The target is the protein-export chaperone SecB from an unclassified Nitrospirota bacterium. Its site combines the exposed edge of a β-sheet with neighboring helices and a proline-rich loop. The starting design, a 65-residue minibinder, lays one strand along that edge and rests a helix beside it.

Target sequence: MGIDTGINFVGISLTEIDFKLNKNFKPPKDGISVDIIFKTKNSFSQDKKTLNVTLSATLFERTKNKPFMMKVSVEGIFKAKNYKELLKFSKVHAPAHLFPFIREVVGNTTMKANIPPLLLPPFNLSAMLSAKKAKNPL

Starting binder sequence: QKIKFLISFENATPEQQKIIDKMIKQFEKLFDKAEKEKDPELYEKVSYAFEEFLFSVELELEEQN

Modelled complex:
């Protein structure tokens, strides 16, 4: 986006988190695929100056032998004076602003559940790097 | 020890998802290399590039119309 696009990112809310650890999970010899389905929903205020975007990520829905099941939804609120620009922004750029927050929620939740970082590289990189640098002796 | 991804975007067409799958496969190879060589700096660089790629997928979907 340019410096003056007229679009303000007002706020973000965690609107759904669903997590269930599979205590009986036995890691397969060849590993598992990181299974993620992203979904986006948009809604506009009646004056068309406020856009609400929900980005959802569902992890391991399509995986039979999974370490856990998780769904996360975050909602971003965006405002602009120009509806035409806000409409264009809503289609692609708004979800991209929400992705880092989903990454943080997934990373935090999986870390608290003691999920090995090697299973979730895009969501757990910082925690994995901290452990390998031995700031906490293992 | 192989890192594999199955990542889908609900708003992507099958043609777009095919392109995304090709790029993800390349990232899998880079992650596998970093893990095999036990190279945390390469792992971090590949991870940042992968996140940038996922962000750029949104831009490619924008150019669809």
């Amino acid at each position: 986006m340019g410096i003056d696009t007229g679009i303000n990112f007002v706020g973000i809310s965690l609107t759904e988190i669903d997590f269930k650890l599979n205590k009986n999970f036995k890691p397969p010899k060849d590993g598992i695929s990181v299974d993620i389905i992203f979904k986006t929903k948009n809604s506009f205020s009646q004056d068309k100056k406020t856009l609400n975007v929900t980005l959802s990520a569902t992890l391991f829905e399509r995986t039979k032998n999974k370490p856990f099941m998780m769904k996360v939804s975050v909602e971003g609120i965006f405002k602009a004076k120009n509806y035409k620009e806000l409409l264009k922004f809503s289609k692609v750029h708004a979800p991209a602003h929400l992705f880092p927050f989903i990454r943080e929620v997934v990373g935090n939740t999986t870390m608290k559940a003691n999920i090995p970082p090697l299973l979730l590289p895009p969501f757990n990189l910082s925690a994995m790097l901290s452990a390998k640098k031995a700031k906490n002796p293992l | 020890q192989k890192i594999k991804f199955l990542i889908s975007f609900e708003n992507a067409t099958p043609e777009q998802q095919k392109i995304i799958d090709k790029m993800i496969k390349q990232f899998e190879k880079l992650f596998d290399k970093a893990e095999k060589e036990k190279d945390p700096e390469l792992y971090e660089k590949v991870s940042y590039a992968f996140e940038e790629f996922l962000f750029s997928v949104e831009l490619e979907l924008e150019e669809q119309n």

All structures and binding changes here come from computation, and none has been checked by measurement. Each variant is made from, and compared with, the baseline, meaning the best design so far. Swapped residues always belong to the binder, and the residues they touch belong to the target.

## Variant 1: positions 10, 51 and 65

This variant has alanine in place of Glu10, aspartate in place of Glu51 and valine in place of Asn65. Glu10 pairs its backbone with Phe38 and touches Lys39, Glu51 forms a salt bridge with Arg103, and Asn65 has no lasting contact.

Predicted binding is about the same, and the baseline stays. Ala10 keeps both contacts, Asp51 retains the salt bridge and meets Phe99, and Val65 remains free. Preserving the main interactions probably explains the tolerance.

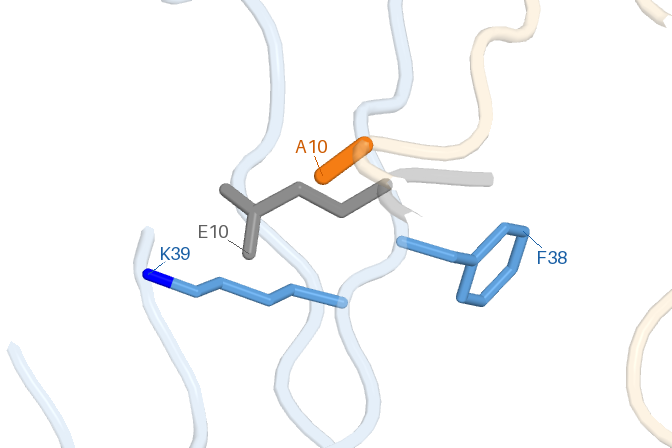
Alanine (orange) in place of Glu10 (gray), with target Phe38 and Lys39 in blue. The close-ups each come from a single predicted structure, whose polar contacts are dashed; the discussion ignores those that don't recur across predictions.

## Variant 2: positions 5, 47 and 54

The swaps are tyrosine in place of Phe5, threonine in place of Ser47 and glycine in place of Leu54. On the strand, Phe5 lies against Val34, Pro121 and Pro122. On the second helix, Ser47 touches Leu125 and Leu54 grazes Phe99.

The variant is a poorer predicted binder, with no reliable placement on the target. A buried hydroxyl, a branched side chain or a helix-loosening glycine could each be responsible.

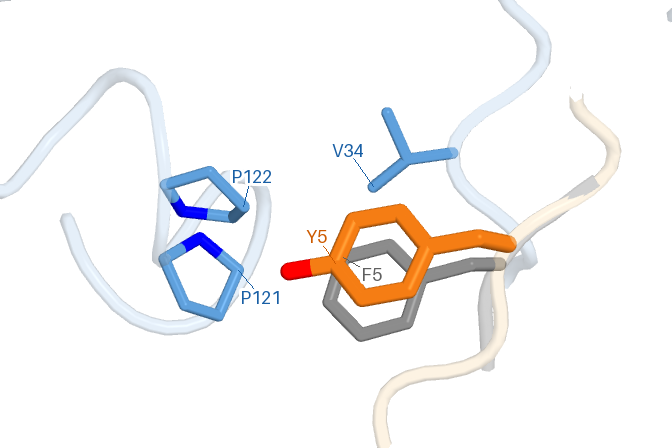
Tyrosine in place of Phe5, beside target Val34, Pro121 and Pro122.

## Variant 3: positions 4, 5, 6 and 35

Here the binder has asparagine in place of Lys4, tyrosine in place of Phe5, isoleucine in place of Leu6 and aspartate in place of Glu35. Flanking Phe5 and its nonpolar contacts, Lys4 pairs with the backbone of Val34, and Leu6 with those of Val34 and Ile36. Glu35 brushes Leu118.

Predicted binding is weaker, and the binding geometry is uncertain. Tyr5 is shared with the previous variant, which suggests, without proving, that its hydroxyl suits this nonpolar patch poorly.

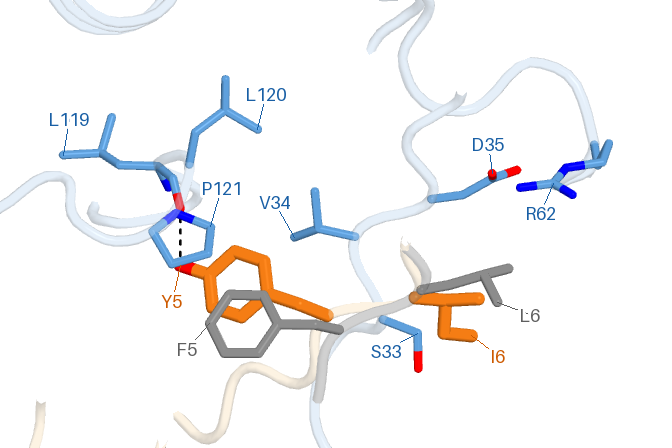
Isoleucine in place of Leu6 and tyrosine in place of Phe5, near target Val34, Asp35, Arg62 and Pro121.

## Variant 4: position 9

The only swap is isoleucine in place of Phe9, which ends the strand and leans on Phe38.

Predicted binding hardly changes, so the swap is left behind. The binder shifts, Ile9 only skims Phe38, and binder Phe55 reaches Pro95. An aromatic ring seems dispensable here.

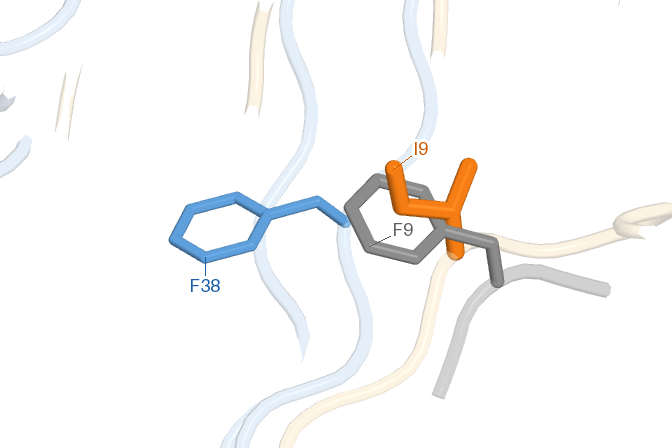
Isoleucine in place of Phe9 beside target Phe38, with the old binder overlaid on the new pose.

## Variant 5: positions 5, 10 and 51

This variant puts valine in place of Phe5, aspartate in place of Glu10 and aspartate in place of Glu51. Phe5 spans Val34 and the two loop prolines, Glu10 meets Phe38 and Lys39, and Glu51 pairs with Arg103.

It is expected to be a weaker binder and cannot be placed with confidence. Asp51 is tolerated in variant 1, so suspicion falls on the other swaps. Valine may be too short to reach the prolines.

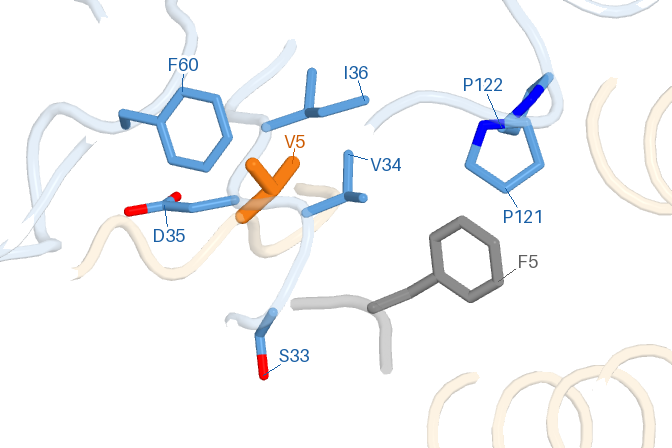
Valine in place of Phe5, overlaid on the earlier pose, near target Val34, Ile36, Pro121 and Pro122.

## Variant 6: position 62

The swap is aspartate in place of Glu62, which touches Val92 from the end of the second helix.

Predicted binding is essentially unchanged, and Glu62 stays. Asp62 touches Lys91 instead, apparently trading one peripheral contact for another.

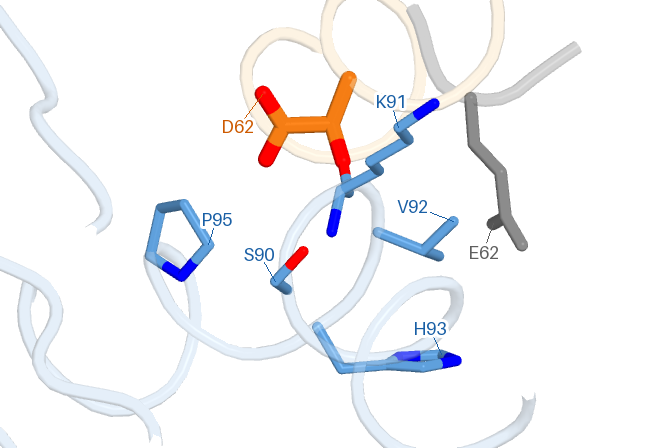
Aspartate in place of Glu62, near target Lys91, Val92 and Pro95.

## Variant 7: position 58

This variant has methionine in place of Glu58, a second-helix residue resting on Val92 and Pro95.

Predicted binding is stronger, and this becomes the baseline. The binder repositions, and Met58 reaches target Phe38, Leu55 and Pro95. Binder Glu62 gains a hydrogen bond to Thr40, while Phe5 loses Pro121. A flexible, nonpolar chain probably suits the hydrophobic space between sheet and helix, where a charge would be costly to bury.

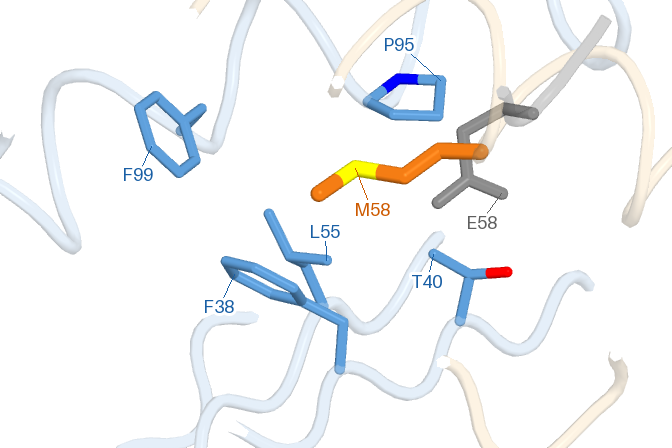
Methionine in place of Glu58 near target Phe38, Leu55 and Pro95, with the old binder overlaid on the new pose.

## Variant 8: positions 7, 9 and 55

The swaps are tyrosine in place of Ile7, asparagine in place of Phe9 and methionine in place of Phe55. Ile7 sits against Ile36 and Phe38, Phe9 against Phe38, and Phe55 against Ala96 and Phe99.

The result is a far poorer predicted binder with no trustworthy bound arrangement. Crowding at position 7 and added polarity at 9 are plausible causes, though no swap is isolated.

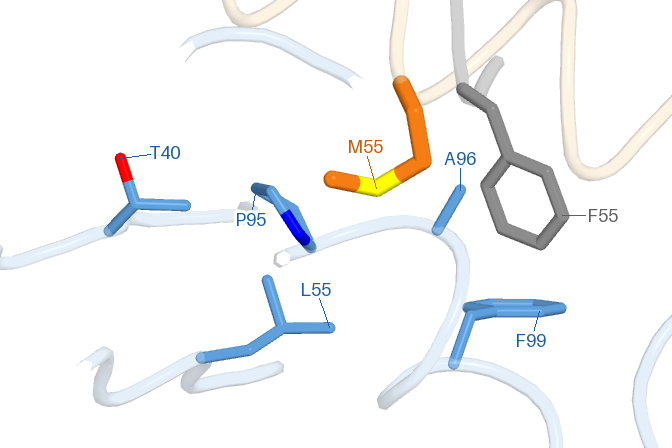
Methionine in place of Phe55, near target Pro95, Ala96 and Phe99.

## Variant 9: positions 6, 8 and 62

Here the binder carries isoleucine in place of Leu6, alanine in place of Ser8 and glutamine in place of Glu62. Besides pairing with the sheet, Leu6 touches Asp35 and Arg62, and Ser8 hydrogen-bonds to Arg62. Glu62 bonds to Thr40 and Asn42.

The combination is computed to be unfavorable. Strand pairing survives a shift of the binder, and Gln62 keeps the glutamate's hydrogen bonds. However, Ile6 turns toward Ser33 and Ala8 cannot bond to Arg62. These losses may contribute, but the contacts do not single out a cause.

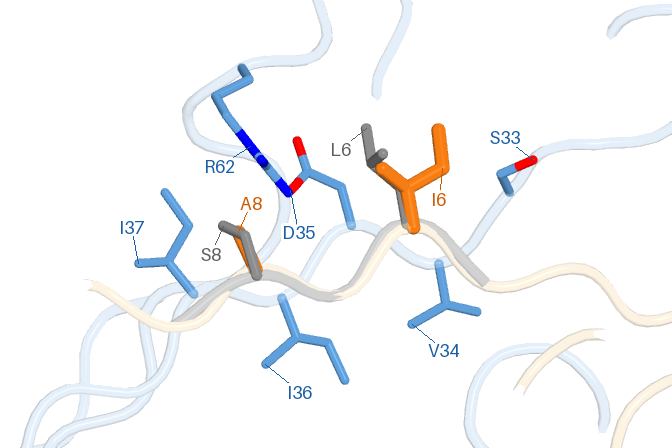
Isoleucine in place of Leu6 and alanine in place of Ser8, near target Ser33, Asp35, Ile36 and Arg62.

## Variant 10: position 7

The swap is valine in place of Ile7, the strand residue touching Ile36 and Phe38.

Predicted binding holds level, and the baseline keeps Ile7. Val7 retains only Phe38, but binder Phe5 regains Pro121 and binder Glu44 forms a salt bridge with Lys132, perhaps offsetting the loss.

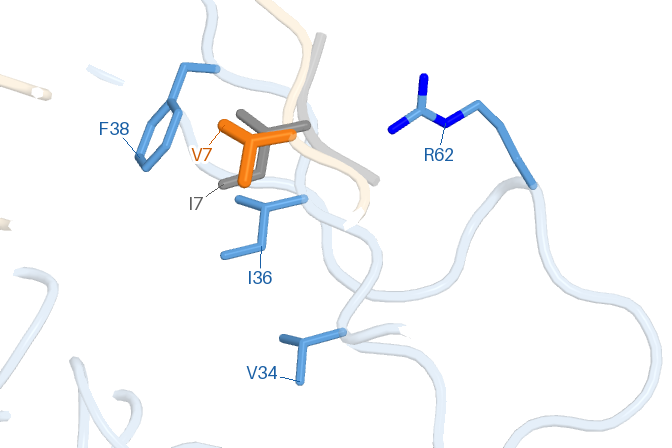
Valine in place of Ile7, beside target Ile36 and Phe38.

## Variant 11: positions 2, 43 and 44

This variant has proline in place of Lys2, tryptophan in place of Tyr43 and glutamine in place of Glu44. Lys2 has no regular partner. Early in the second helix, Tyr43 touches Leu125 and Met128, and Glu44 grazes Leu129.

It is a better predicted binder, and all three swaps carry forward. Trp43 contacts Pro121 and Met128, Gln44 settles against Leu129, and Pro2 stays free. Binder Phe5 and Phe31 also reach Pro121, and Gln1 bonds to the backbone of target Lys29. The larger ring may consolidate packing around Pro121, although the credit cannot be divided.

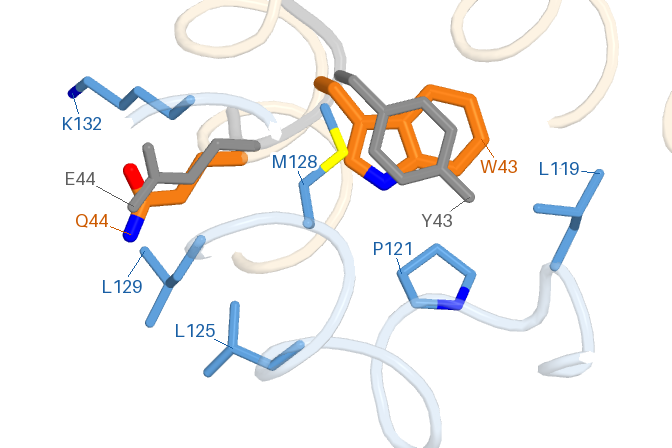
Tryptophan in place of Tyr43 and glutamine in place of Glu44, near target Pro121, Met128 and Leu129.

## Variant 12: positions 4, 6, 7 and 40

The swaps are glutamate in place of Lys4, isoleucine in place of Leu6, valine in place of Ile7 and alanine in place of Pro40. Lys4 touches Ser33, Leu6 meets Asp35 and Arg62, Ile7 meets Ile36 and Phe38, and Pro40 rests on Lys132.

Predicted binding is much weaker. Ile6 loses Asp35 and Arg62, yet the strand remains paired, Glu4 bonds to Ser33, Val7 keeps both partners, and Ala40 touches Met128 and Leu129. These contacts do not explain so large a drop.

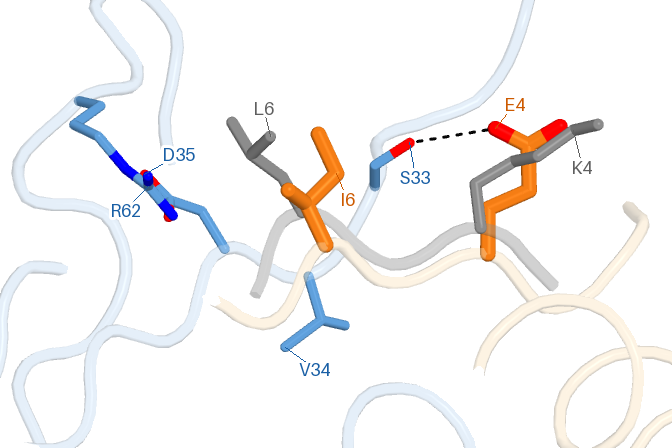
Isoleucine in place of Leu6 and glutamate in place of Lys4, near target Ser33, Val34, Asp35 and Arg62.

## Variant 13: positions 1, 6, 8 and 55

This variant puts asparagine in place of Gln1, isoleucine in place of Leu6, alanine in place of Ser8 and leucine in place of Phe55. Gln1 bonds to Lys29, Leu6 and Ser8 engage the sheet edge and Arg62, and Phe55 touches Ala96 and Phe99.

The set is computed to be about neutral and is not kept. Asn1 touches Gly31, Ile6 meets Ser33, and Ala8 lacks the Arg62 bond. The new leucine adds Pro95 to its predecessor's contacts, possibly compensating for the strand swaps shared with variant 9.

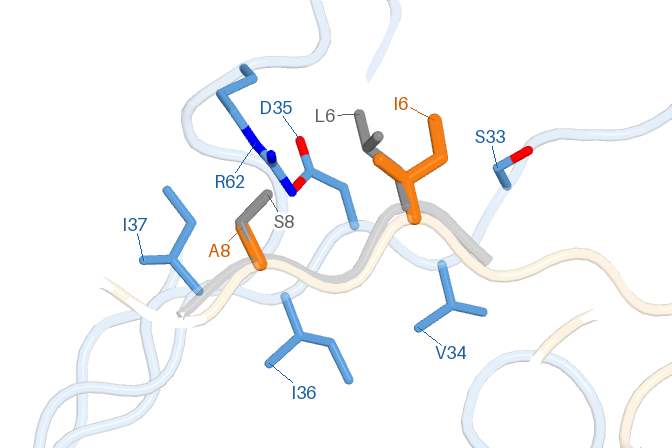
Isoleucine in place of Leu6 and alanine in place of Ser8, beside target Ser33 through Ile37 and Arg62.

## Variant 14: positions 7, 59 and 63

Here the binder has lysine in place of Ile7, lysine in place of Leu59 and tyrosine in place of Glu63. Ile7 lies on Ile36 and Phe38, Leu59 on Lys91 and Val92, and Glu63 on Lys91.

It is expected to be a far weaker binder, and no dependable complex emerges. Lys7 would bring charge into a hydrophobic contact, and Lys59 could repel target Lys91, so either may contribute.

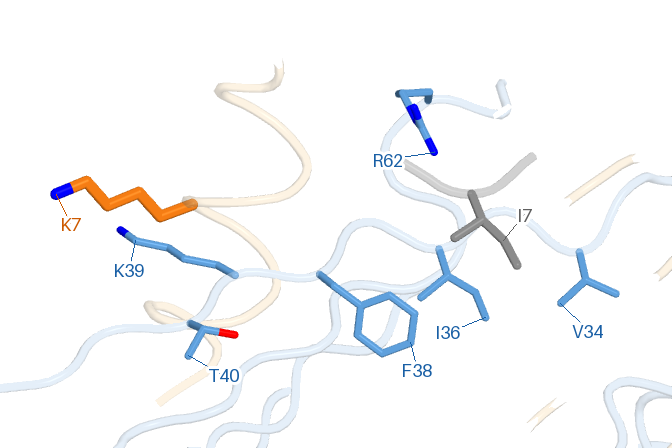
Lysine in place of Ile7, overlaid on the earlier pose, near target Ile36 and Phe38.

## Variant 15: positions 1, 35, 62 and 65

The swaps are serine in place of Gln1, tyrosine in place of Glu35, methionine in place of Glu62 and glutamine in place of Asn65. Gln1 bonds to Lys29 and Glu62 to Asn42. Neither Glu35, on the first helix, nor Asn65 holds a contact.

Predicted binding is stronger, and all four enter the baseline. Tyr35 reaches Leu118 and Leu138, while Met62 lies against Thr40, Lys91 and Pro95. Ser1 is free and Gln65 only brushes Lys91. Added nonpolar packing at both ends of the interface probably outweighs the lost hydrogen bonds.

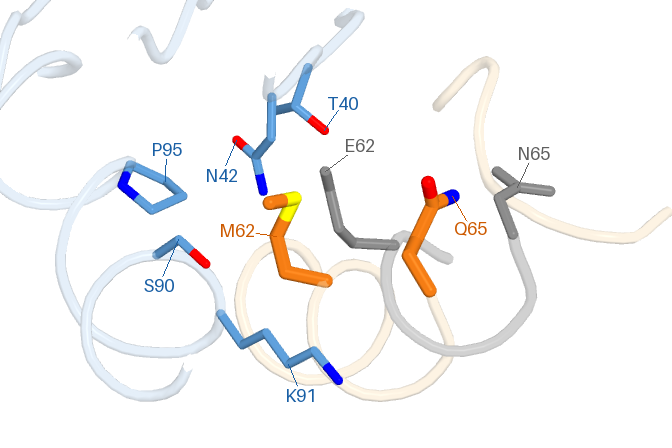
Methionine in place of Glu62 and glutamine in place of Asn65, near target Thr40, Asn42, Lys91 and Pro95.

## Variant 16: positions 43, 44 and 62

This variant has tyrosine in place of Trp43, glutamate in place of Gln44 and glutamine in place of Met62. Trp43 touches Leu118, Pro121 and Met128, Gln44 now has no stable partner, and Met62 meets Thr40, Lys91 and Pro95.

The change is computed to be unfavorable. Tyr43 moves to Leu125, Ser126 and Leu129, and Glu44 stays free. Gln62 hydrogen-bonds to Thr40 and Asn42, and binder Gln65 to Thr40. The new polar contacts apparently fail to replace the packing of tryptophan, methionine or both.

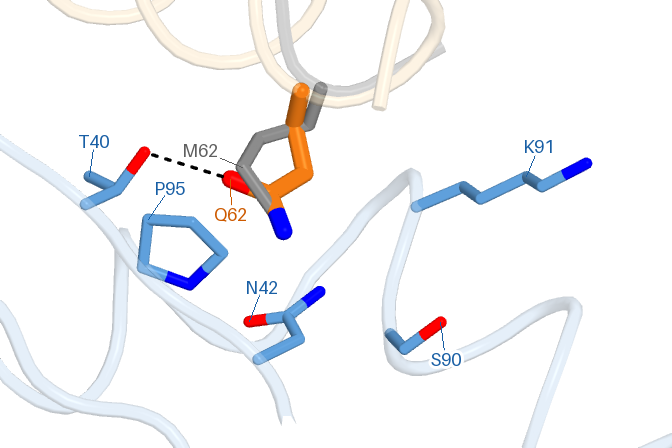
Glutamine in place of Met62, near target Thr40, Asn42, Lys91 and Pro95.

## Variant 17: position 55

The swap is isoleucine in place of Phe55, which in this baseline touches only Phe99.

The variant is a better predicted binder and becomes the baseline. Ile55 contacts Pro95, Ala96 and Phe99. Farther away, binder Tyr35 gains Met128, and binder Pro40 gains Met128 and Leu129. The smaller side chain may let the helix seat more closely, consistent with leucine's contacts in variant 13.

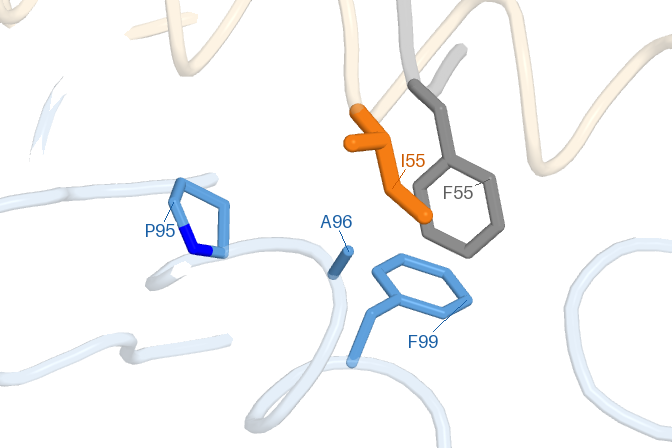
Isoleucine in place of Phe55, beside target Pro95, Ala96 and Phe99.

## Variant 18: position 47

This variant has alanine in place of Ser47, which faces Leu125 from the second helix.

Predicted binding is much weaker, so Ser47 stays. Ala47 still touches Leu125, but the binder shifts. Its Phe5 loses Pro121 and its Tyr35 and Pro40 lose Met128, while its Ile3 and Trp43 gain contacts. Serine shows no hydrogen bond to the target, so why its hydroxyl matters is unclear.

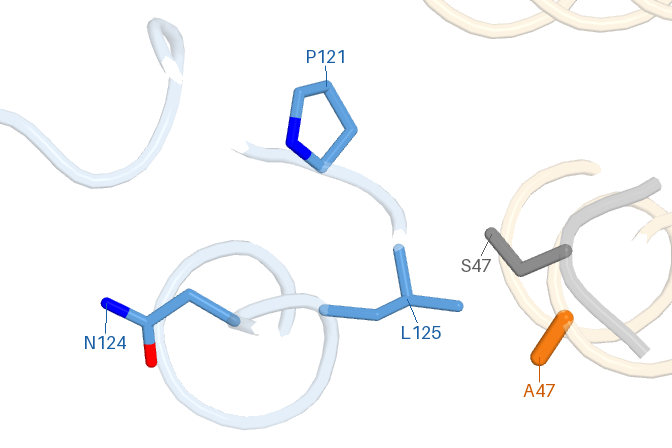
Alanine in place of Ser47, near target Pro121, Asn124 and Leu125.

## Variant 19: positions 7, 8, 35 and 54

The swaps are leucine in place of Ile7, valine in place of Ser8, asparagine in place of Tyr35 and isoleucine in place of Leu54. Ile7 touches Ile36 and Phe38, and Ser8 bonds to Arg62. Tyr35 covers Leu118, Met128 and Leu138, and Leu54 meets Phe38 and Phe99.

This is a far poorer predicted binder. Leu7 loses Phe38, Val8 touches Arg62 without bonding, and Asn35 abandons the hydrophobic patch, while Ile54 keeps its partners. Binder Phe5 also loses Pro121. Several losses probably add up.

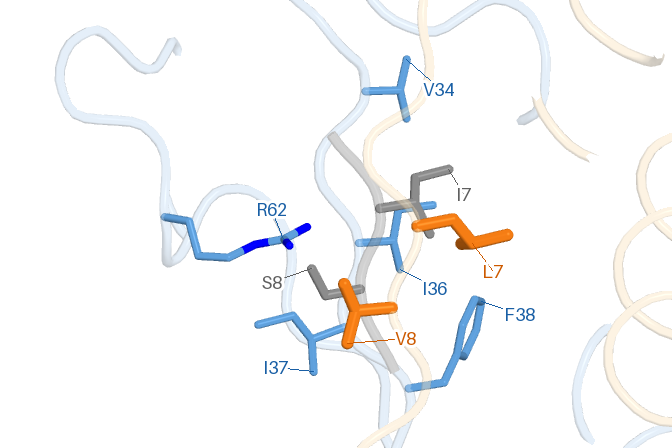
Valine in place of Ser8 and leucine in place of Ile7, near target Ile36, Phe38 and Arg62.

## The resulting design

Variant 17 is the best overall and is expected to be a far stronger binder than the start. It also carries the swaps of variants 7, 11 and 15.

Final binder sequence: SPIKFLISFENATPEQQKIIDKMIKQFEKLFDKAYKEKDPELWQKVSYAFEEFLISVMLELMEQQ

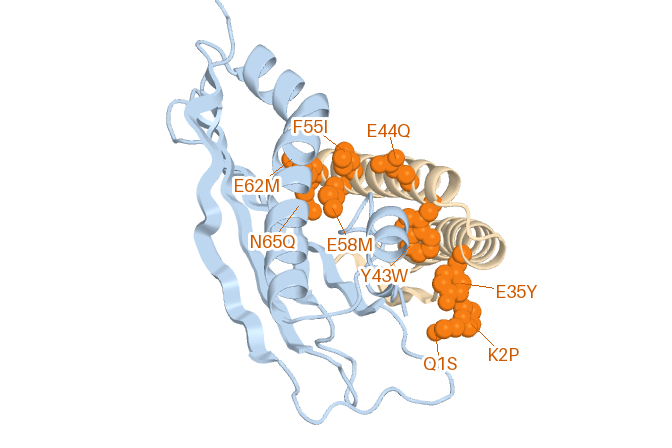
The final complex, with the target pale blue, the binder pale orange and side chains that differ from the start as orange spheres.

## What the target wants

The predictions favor a binder whose residues 4 to 10 pair with the backbone of target Val34, Ile36 and Phe38. On that strand they favor phenylalanine at 5, facing the loop prolines, and isoleucine or valine at 7. Leu6 and Ser8, which engage target Arg62, are sensible to keep, though neither is tested alone.

The clearest predicted gains come from nonpolar side chains facing target Phe38, Pro95 and Phe99: flexible methionine at 58 and compact isoleucine at 55. Grouped swaps also support methionine at 62, along with tyrosine at 35 and tryptophan at 43 over the patch formed by target Leu118, Pro121 and Met128. An acidic residue at 51 preserves the salt bridge to target Arg103.

The predictions argue against alanine at 47, where serine is strongly preferred. Less directly, they argue against tyrosine or valine at 5, charge or aromatic bulk at 7, and trading hydrophobic packing at 35 or 62 for polar side chains.